Engineer: What surface does the binder cover on this target, a Sel1 repeat family protein from Aeromonas?

Analyst: A patch of helices and adjoining loops toward the N-terminus. Every structure and outcome here, however plausible, is computed rather than measured.

Engineer: The target sequence is: MKQDDFNYIKSLITKAMAGDKFSQMDLAIVYHKGELTDVDLVEACYWYEKAALQGLPMAEFSIAFMLEHGLGTAKNEAQALYWYEKAAEHGVKEALFTLGVMYEEGRGCTQDLEKANIFYYKCANLNCPQAIDKLRDLGLIIEDIWVNAWLGFSSVH

The starting design, a 65-residue minibinder, is: MSSIEEKYERKVRAIIRLILRVRGEDPELAEEGFELLRSVIEEFEEETGNPEGAERLRRKFEALR

Backbone model:
Amino acid sequence: MKQDDFNYIKSLITKAMAGDKFSQMDLAIVYHKGELTDVDLVEACYWYEKAALQGLPMAEFSIAFMLEHGLGTAKNEAQALYWYEKAAEHGVKEALFTLGVMYEEGRGCTQDLEKANIFYYKCANLNCPQAIDKLRDLGLIIEDIWVNAWLGFSSVH
Amino acid sequence: MSSIEEKYERKVRAIIRLILRVRGEDPELAEEGFELLRSVIEEFEEETGNPEGAERLRRKFEALR
């Protein structure tokens, strides 16, 4: 480990402990990827959650993914759904497609096909190929040209 | 264990990992890590009022050297 890498990690630890959400996210990535230190998924989850509680969209997505797959934490699809919904509110398109699948399959929630399609439409409006393909397979769209425009998908009352 | 004690123990573990990554390659960086660890253990004792916990951490520190 070089001096610059050592100083970087030392700074991340100090700032993350002081509550800086960006440093908490970066420290979580360090533990998750293990390029500058050994992999520690439990520590990665801890710091992702700290950053997610401060509303950082990629941390919200990251802790959701860890919970869905039981990485560094017990698998918990209901809690994963909660964090995916937070990430989706902030426009993380990977969260939108995953939410569509989770509601379609009833994972972490009661199955809700209407809600699943709402998430697929939101993701397709962000030009997500998987959501566009899913909606086409479901017979809900015919042409791809509408995904680059406002999809005025009305909420149900 | 108190929330503040847990916070310091995470910091101590993180610094120990840094020391272990560098001590075989760069003794000067390892010494910087040891100085940081010593100061964090002193801060732990001051902030928590837990001399037994601080002594346990100091023994772990000496075992690393």

If Leu29Gln goes into the binder's second helix, is the complex more or less stable?

Analyst: About equally stable, by prediction. Neither the greasy leucine nor the polar glutamine gives a convincing placement on the target, so the start remains the working design.

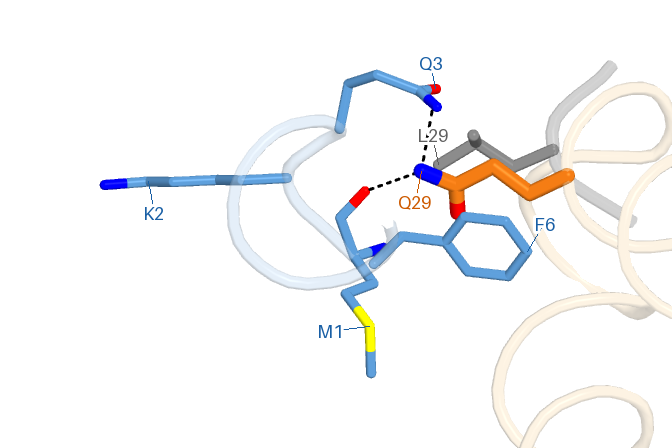
Leu29Gln near target Met1, Lys2, Gln3 and Phe6, with the old side chain gray, the new one orange and target residues blue. Each close-up shows one of several predicted models, with close polar atoms joined by dashes; the text goes by what most predictions agree on, which may be fewer bonds.

Engineer: How do Ala14Tyr, in the first helix, and Leu29Lys affect recognition?

Analyst: Predicted recognition suffers, so both are dropped. The pair adds a bulky ring and a positive charge, but without a reliable pose I cannot blame either.

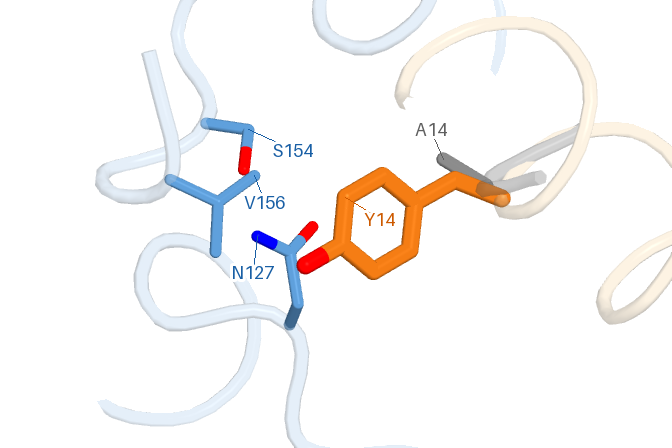
Ala14Tyr near target Asn127, Ser154 and Val156, with the old binder laid onto the new pose.

Engineer: Would the Leu29Asn variant outcompete the working design?

Analyst: No, it is expected to lose. Asparagine suits helices less well than leucine or glutamine, which may matter, but the placement is still too uncertain to read contacts.

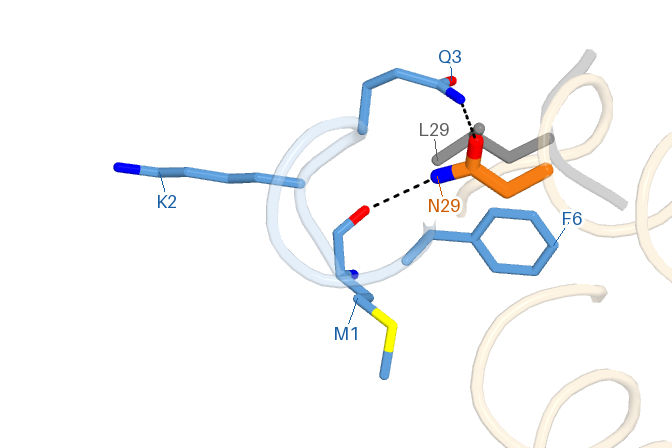
Leu29Asn near target Met1, Lys2, Gln3 and Phe6.

Engineer: Do Lys11Glu, Arg21Gln and Leu36Phe make it bind better?

Analyst: Yes, predicted binding rises greatly, and this becomes the working design. A credible pose now appears. In the binder's first helix, Glu11 lies against target Ile13 and Met17, while Gln21 touches target Met1 and hydrogen-bonds to target Thr37. From the second helix, Phe36 rests on target Lys10, whose long carbon chain can support a ring. Shedding positive charge may also help near the target's lysines, but the three replacements share the credit.

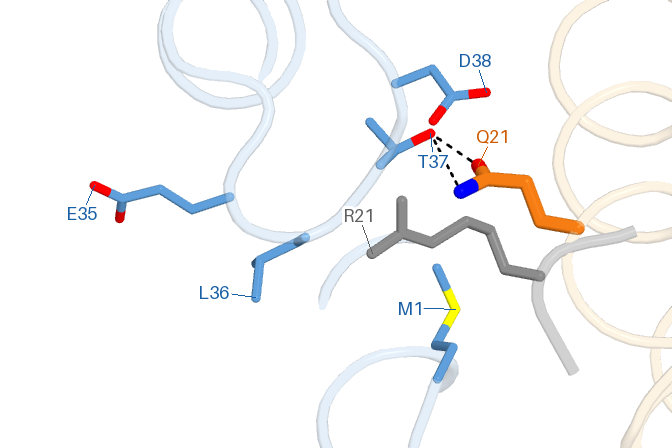
Arg21Gln near target Met1, Leu36, Thr37 and Asp38.

Engineer: Is the variant with Lys7Leu and Arg10His worth pursuing?

Analyst: Yes, it binds better in the model, and both are carried forward. Binder Lys7 touches target Met17 and hydrogen-bonds to its backbone. Leucine gives up that bond but reaches target Tyr46 and Trp47 too, a good match for a nonpolar side chain. Binder Arg10 lies against both rings and forms a salt bridge with target Glu43, whereas histidine hydrogen-bonds to that glutamate and keeps the tyrosine contact. Binder Glu6 also gains contact with target Tyr46, and binder Arg13 with target Glu43.

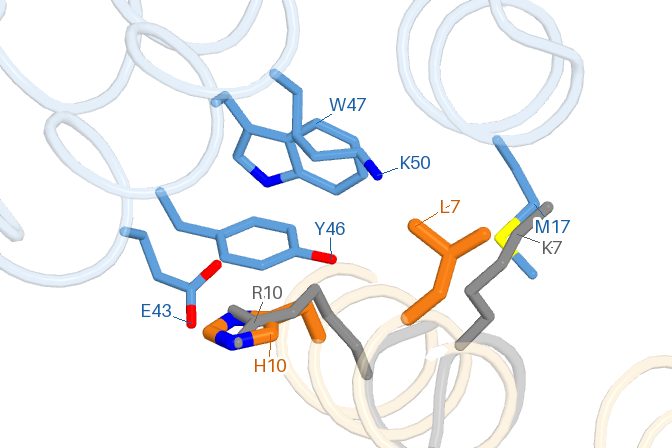
Arg10His and Lys7Leu beside target Met17, Glu43, Tyr46 and Trp47.

Engineer: With Glu11Asp and Leu29Lys, is the complex more or less stable?

Analyst: Far less stable, as modelled, so neither stays. In the working design, Glu11 meets target Ile13 and Met17, and Leu29 meets target Gln3 and Phe6. The variant has no dependable pose. Shortening one side chain or charging the other could disturb these largely nonpolar contacts.

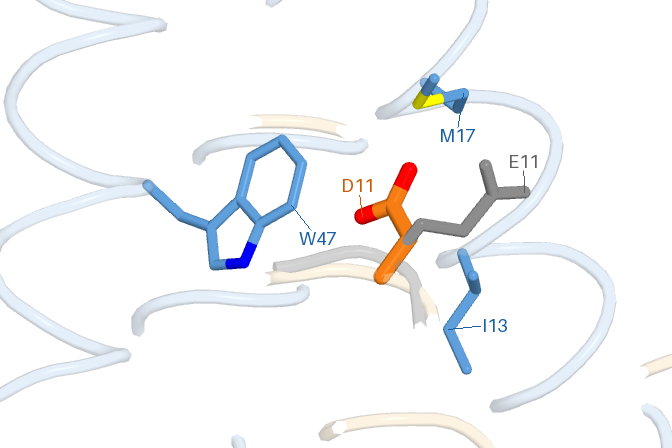
Glu11Asp near target Ile13, Met17 and Trp47, with the variant laid onto the earlier design's pose.

Engineer: Can you help me understand the effect of Ser3Glu and Arg23Lys on recognition?

Analyst: Predicted recognition improves, and the working design takes both. Position 3 is early in the binder's first helix and position 23 is in a loop. Neither touches the target consistently before or after, so the contacts don't explain the gain.

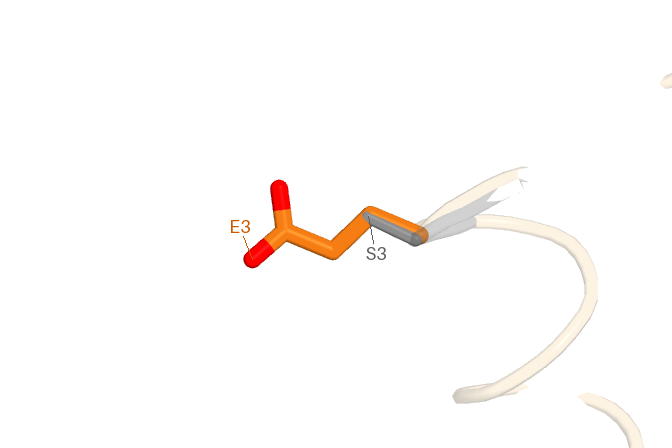
Ser3Glu, with no target residue close enough to draw.

Engineer: Would the His10Arg variant outcompete the working design?

Analyst: No, the prediction has it losing. Both side chains lie against target Glu43, Tyr46 and Trp47, and arginine turns the hydrogen bond with the glutamate into a salt bridge. Binder Gln21 gains a hydrogen bond to the backbone of target Leu36, but binder Arg13 loses target Glu43 and binder Ile15 loses target Ile13. I infer that the compact histidine lets the helix seat better.

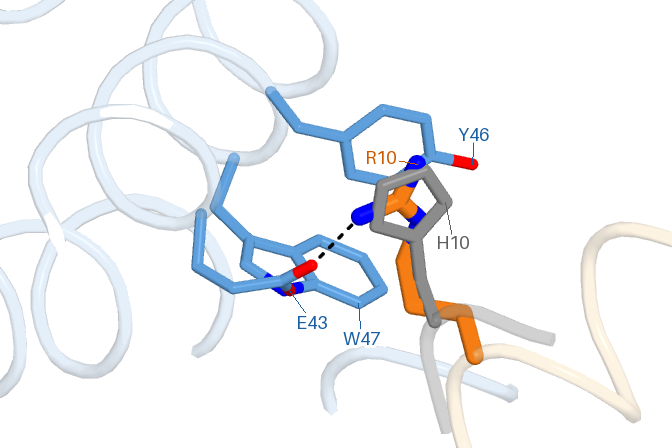
His10Arg beside target Glu43, Tyr46 and Trp47.

Engineer: Does His10Arg together with Leu29Gln make it bind better?

Analyst: No, computed binding is worse. Arg10 again makes its salt bridge. Gln29 keeps leucine's contact with target Phe6 and adds hydrogen bonds to target Gln3 and the backbone of target Met1. However, binder Leu7, Tyr8 and Arg13 lose target Trp47, Met17 and Glu43, respectively. The new polar bonds apparently cannot offset the arginine's cost.

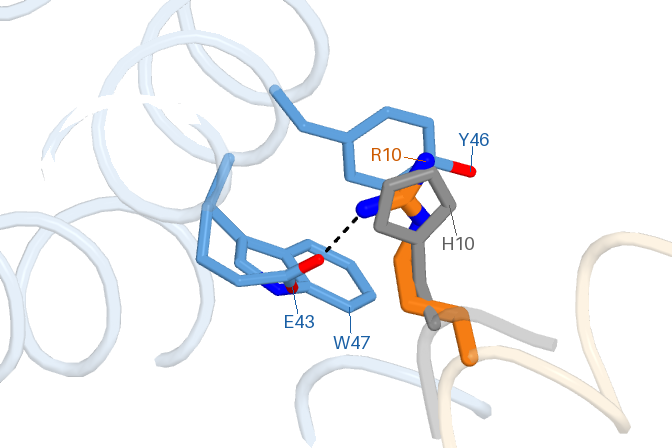
His10Arg beside target Glu43, Tyr46 and Trp47.

Engineer: Is the variant with Leu7Ala, His10Arg and Leu29Gln worth pursuing?

Analyst: No, it is predicted to bind far worse. Arg10 and Gln29 make the same polar bonds as before, but Ala7 only grazes target Met17, where leucine spans Met17, Tyr46 and Trp47. Binder Leu18 also loses target Lys10. Only the alanine distinguishes this from the previous variant, suggesting that a methyl group is too small here.

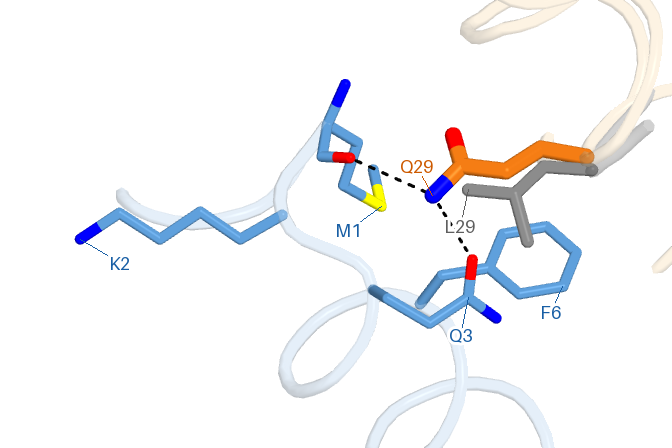
Leu29Gln near target Met1, Lys2, Gln3 and Phe6.

Engineer: If Lys60Ile goes in, is the complex more or less stable?

Analyst: Less stable in the model, so lysine stays. Position 60, in the binder's third helix, has no lasting target contact with either residue. Binder Arg13 loses its contact with target Glu43, but any link is indirect and the cause is unclear.

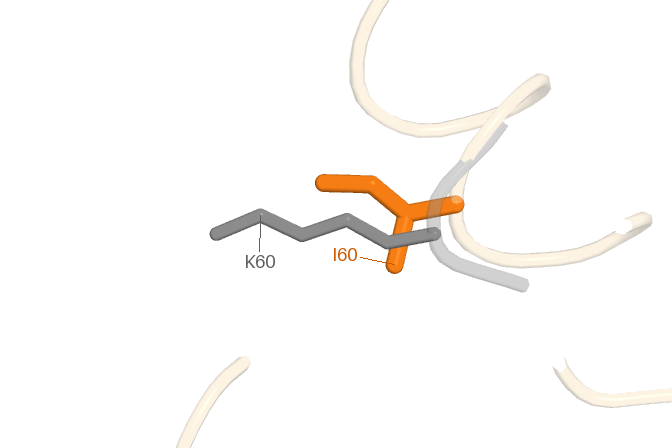
Lys60Ile, with no target residue close enough to draw.

Engineer: What does Glu6Met do to recognition?

Analyst: It is expected to suffer. Glutamate and methionine both merely brush target Tyr46, so the greasier side chain gains no packing. The contacts don't account for the decline.

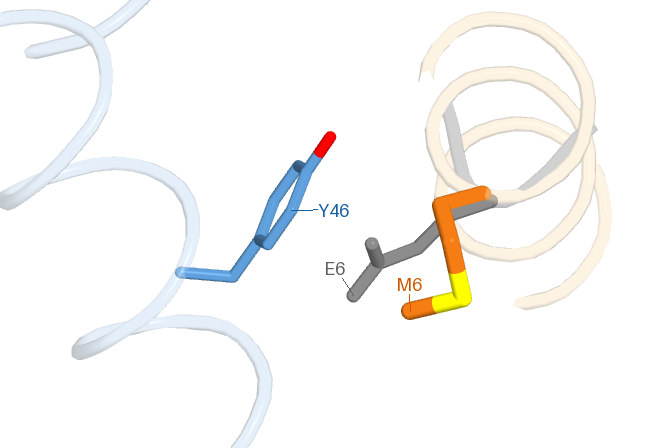
Glu6Met beside target Tyr46.

Engineer: Would a variant with Leu29Gln and Phe61Tyr outcompete the working design?

Analyst: Plausibly not; the predictions are evenly matched, and the working design stands. Gln29 keeps leucine's contact with target Phe6 and hydrogen-bonds to target Gln3 and the backbone of target Met1, perhaps just repaying the loss of a nonpolar side chain. Position 61, in the binder's third helix, makes no stable target contact with either ring.

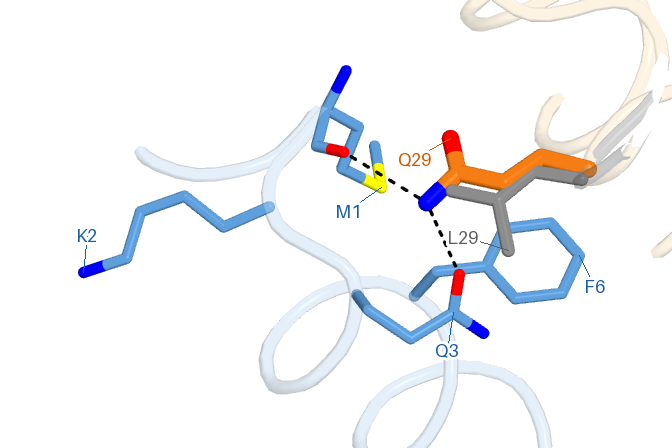
Leu29Gln near target Met1, Lys2, Gln3 and Phe6.

Engineer: Does Leu29Glu make it bind better?

Analyst: No, modelled binding is far worse. Like leucine, glutamate touches target Gln3 and Phe6, and it adds a hydrogen bond to the former's backbone. Binder Glu11 loses target Ile13, but that also happens in the previous variant. Since similarly shaped glutamine is tolerated there, the likely problem is a negative charge partly buried against the aromatic ring.

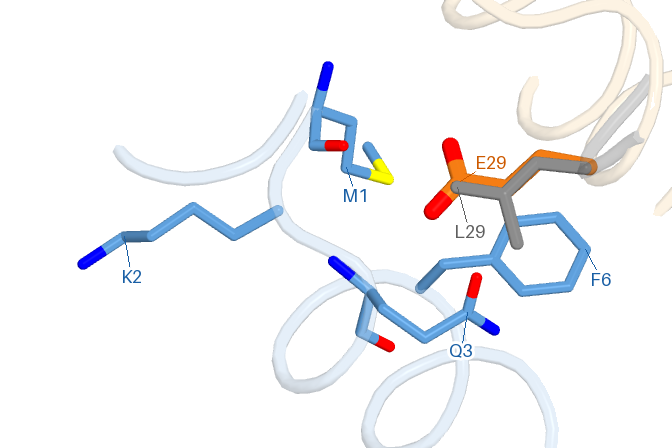
Leu29Glu near target Met1, Lys2, Gln3 and Phe6.

Engineer: Is the Leu7Ala and His10Arg variant worth pursuing?

Analyst: No, it binds worse by prediction. Ala7 gives up target Tyr46 and Trp47 and scarcely reaches target Met17, while Arg10 trades histidine's hydrogen bond for the salt bridge. Binder Tyr8, Arg13 and Ile15 also lose contacts. Arginine alone gives a broadly similar decline, so alanine's cost is less clear here. The steeper fall with Gln29 also present suggests that glutamine is not always harmless.

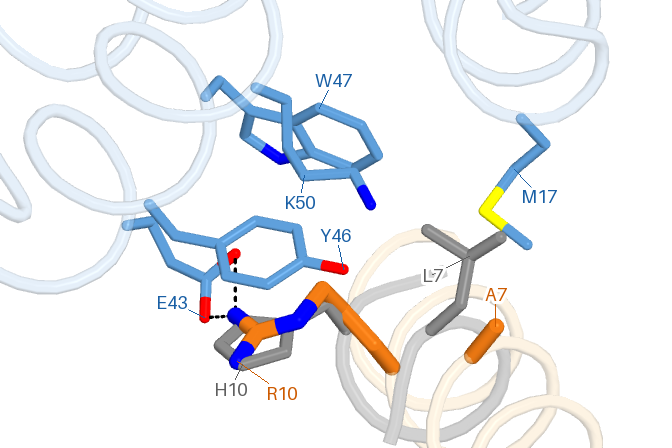
His10Arg and Leu7Ala beside target Met17, Glu43, Tyr46 and Trp47.

Engineer: With Glu11Asp alone, is the complex more or less stable?

Analyst: Far less stable, the model says. Glutamate reaches target Ile13 and Met17, but aspartate touches only the methionine, which binder Leu7 now loses. Aspartate is a poor helix former and holds its charge close to the backbone, probably an awkward fit against this nonpolar surface.

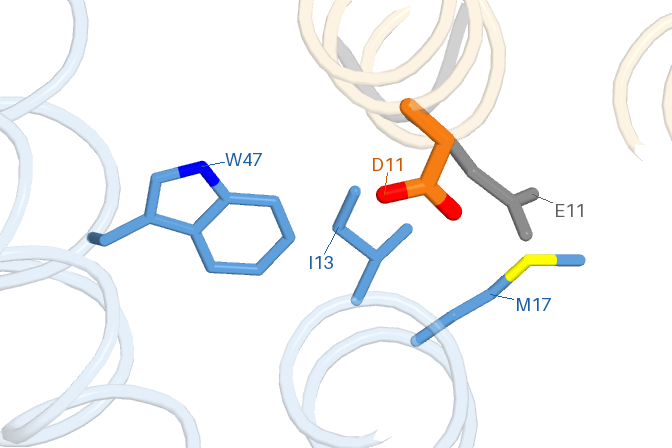
Glu11Asp near target Ile13, Met17 and Trp47.

Engineer: How does Phe34Leu affect recognition?

Analyst: Predicted recognition looks essentially the same, so phenylalanine stays. Neither residue at this site in the binder's second helix holds a target contact, and the swap preserves its hydrophobic character.

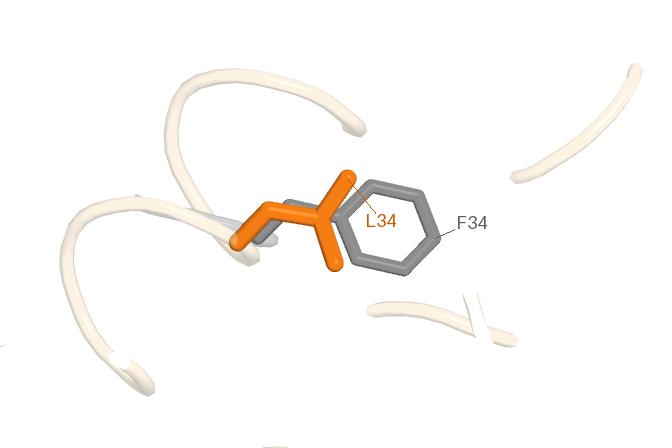
Phe34Leu, with no target residue close enough to draw.

Engineer: Would a variant with Ile15Val and Leu18Gln outcompete the working design?

Analyst: No, it is expected to lose by a wide margin. In the working design's first helix, Ile15 rests on target Ile13, and Leu18 nestles among target Met1, Phe6, Ile9 and Lys10. The variant cannot be placed reliably. A polar amide in that greasy cluster is a plausible cause, but the smaller valine may contribute too.

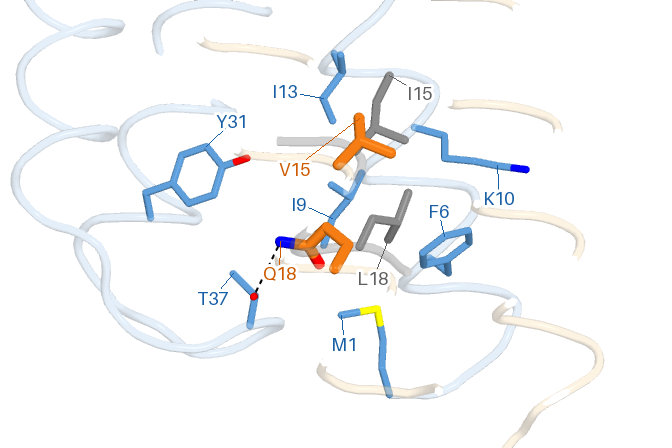
Leu18Gln and Ile15Val near target Met1, Phe6, Ile9, Lys10 and Ile13.

Engineer: Does Glu11Ala make it bind better?

Analyst: Yes, predicted binding goes up, and alanine is kept. It gives up glutamate's contact with target Ile13 but keeps target Met17, which binder Val40 now also touches. Aspartate loses the same isoleucine contact and fares much worse, so reach is probably not the issue. A small, uncharged, helix-friendly residue seems to suit this spot.

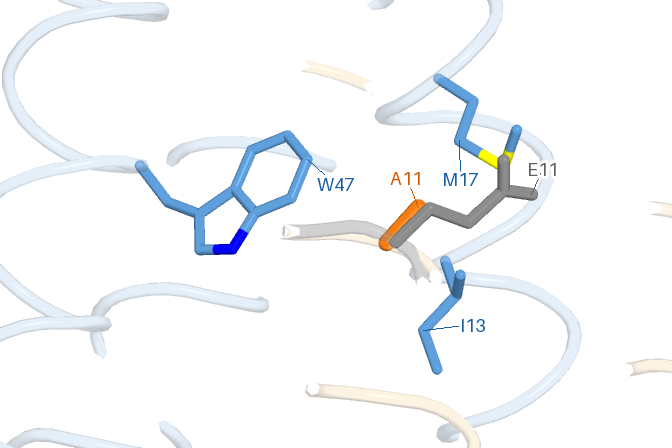
Glu11Ala near target Ile13, Met17 and Trp47.

Engineer: Which design comes out best overall?

Analyst: That one, with a confidently modelled interface and far better predicted binding than the start. It carries Ser3Glu, Lys7Leu, Arg10His, Lys11Ala, Arg21Gln, Arg23Lys and Leu36Phe.

Its sequence is: MSEIEELYEHAVRAIIRLILQVKGEDPELAEEGFEFLRSVIEEFEEETGNPEGAERLRRKFEALR

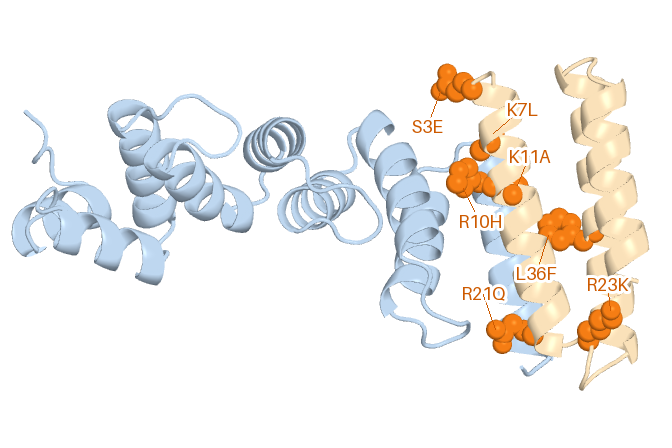
The whole final complex, with the target pale blue, the binder pale orange and side chains that differ from the start as orange spheres.

Engineer: So what does this target want from a binder?

Analyst: The predictions favor nonpolar cover from the binder's first two helices. Binder Leu7 spans target Met17, Tyr46 and Trp47, with a small, uncharged Ala11 beside the methionine. Binder Ile15 and Phe36 cover target Ile13, while binder Leu18 and Leu29 meet target Phe6.

They also favor polar partners around that core: binder His10 hydrogen-bonding to target Glu43, and binder Gln21 against target Thr37. In the final model, binder Arg13 and Arg17 form salt bridges with target Asp40, as binder Glu3 does with target Lys50, though no variant isolates their value.

The predictions argue against aspartate at binder position 11, glutamate at 29, arginine at 10, alanine at 7, and pairing valine at 15 with glutamine at 18. An added hydrogen bond or salt bridge is no guarantee of better predicted binding, especially when packing nearby is lost.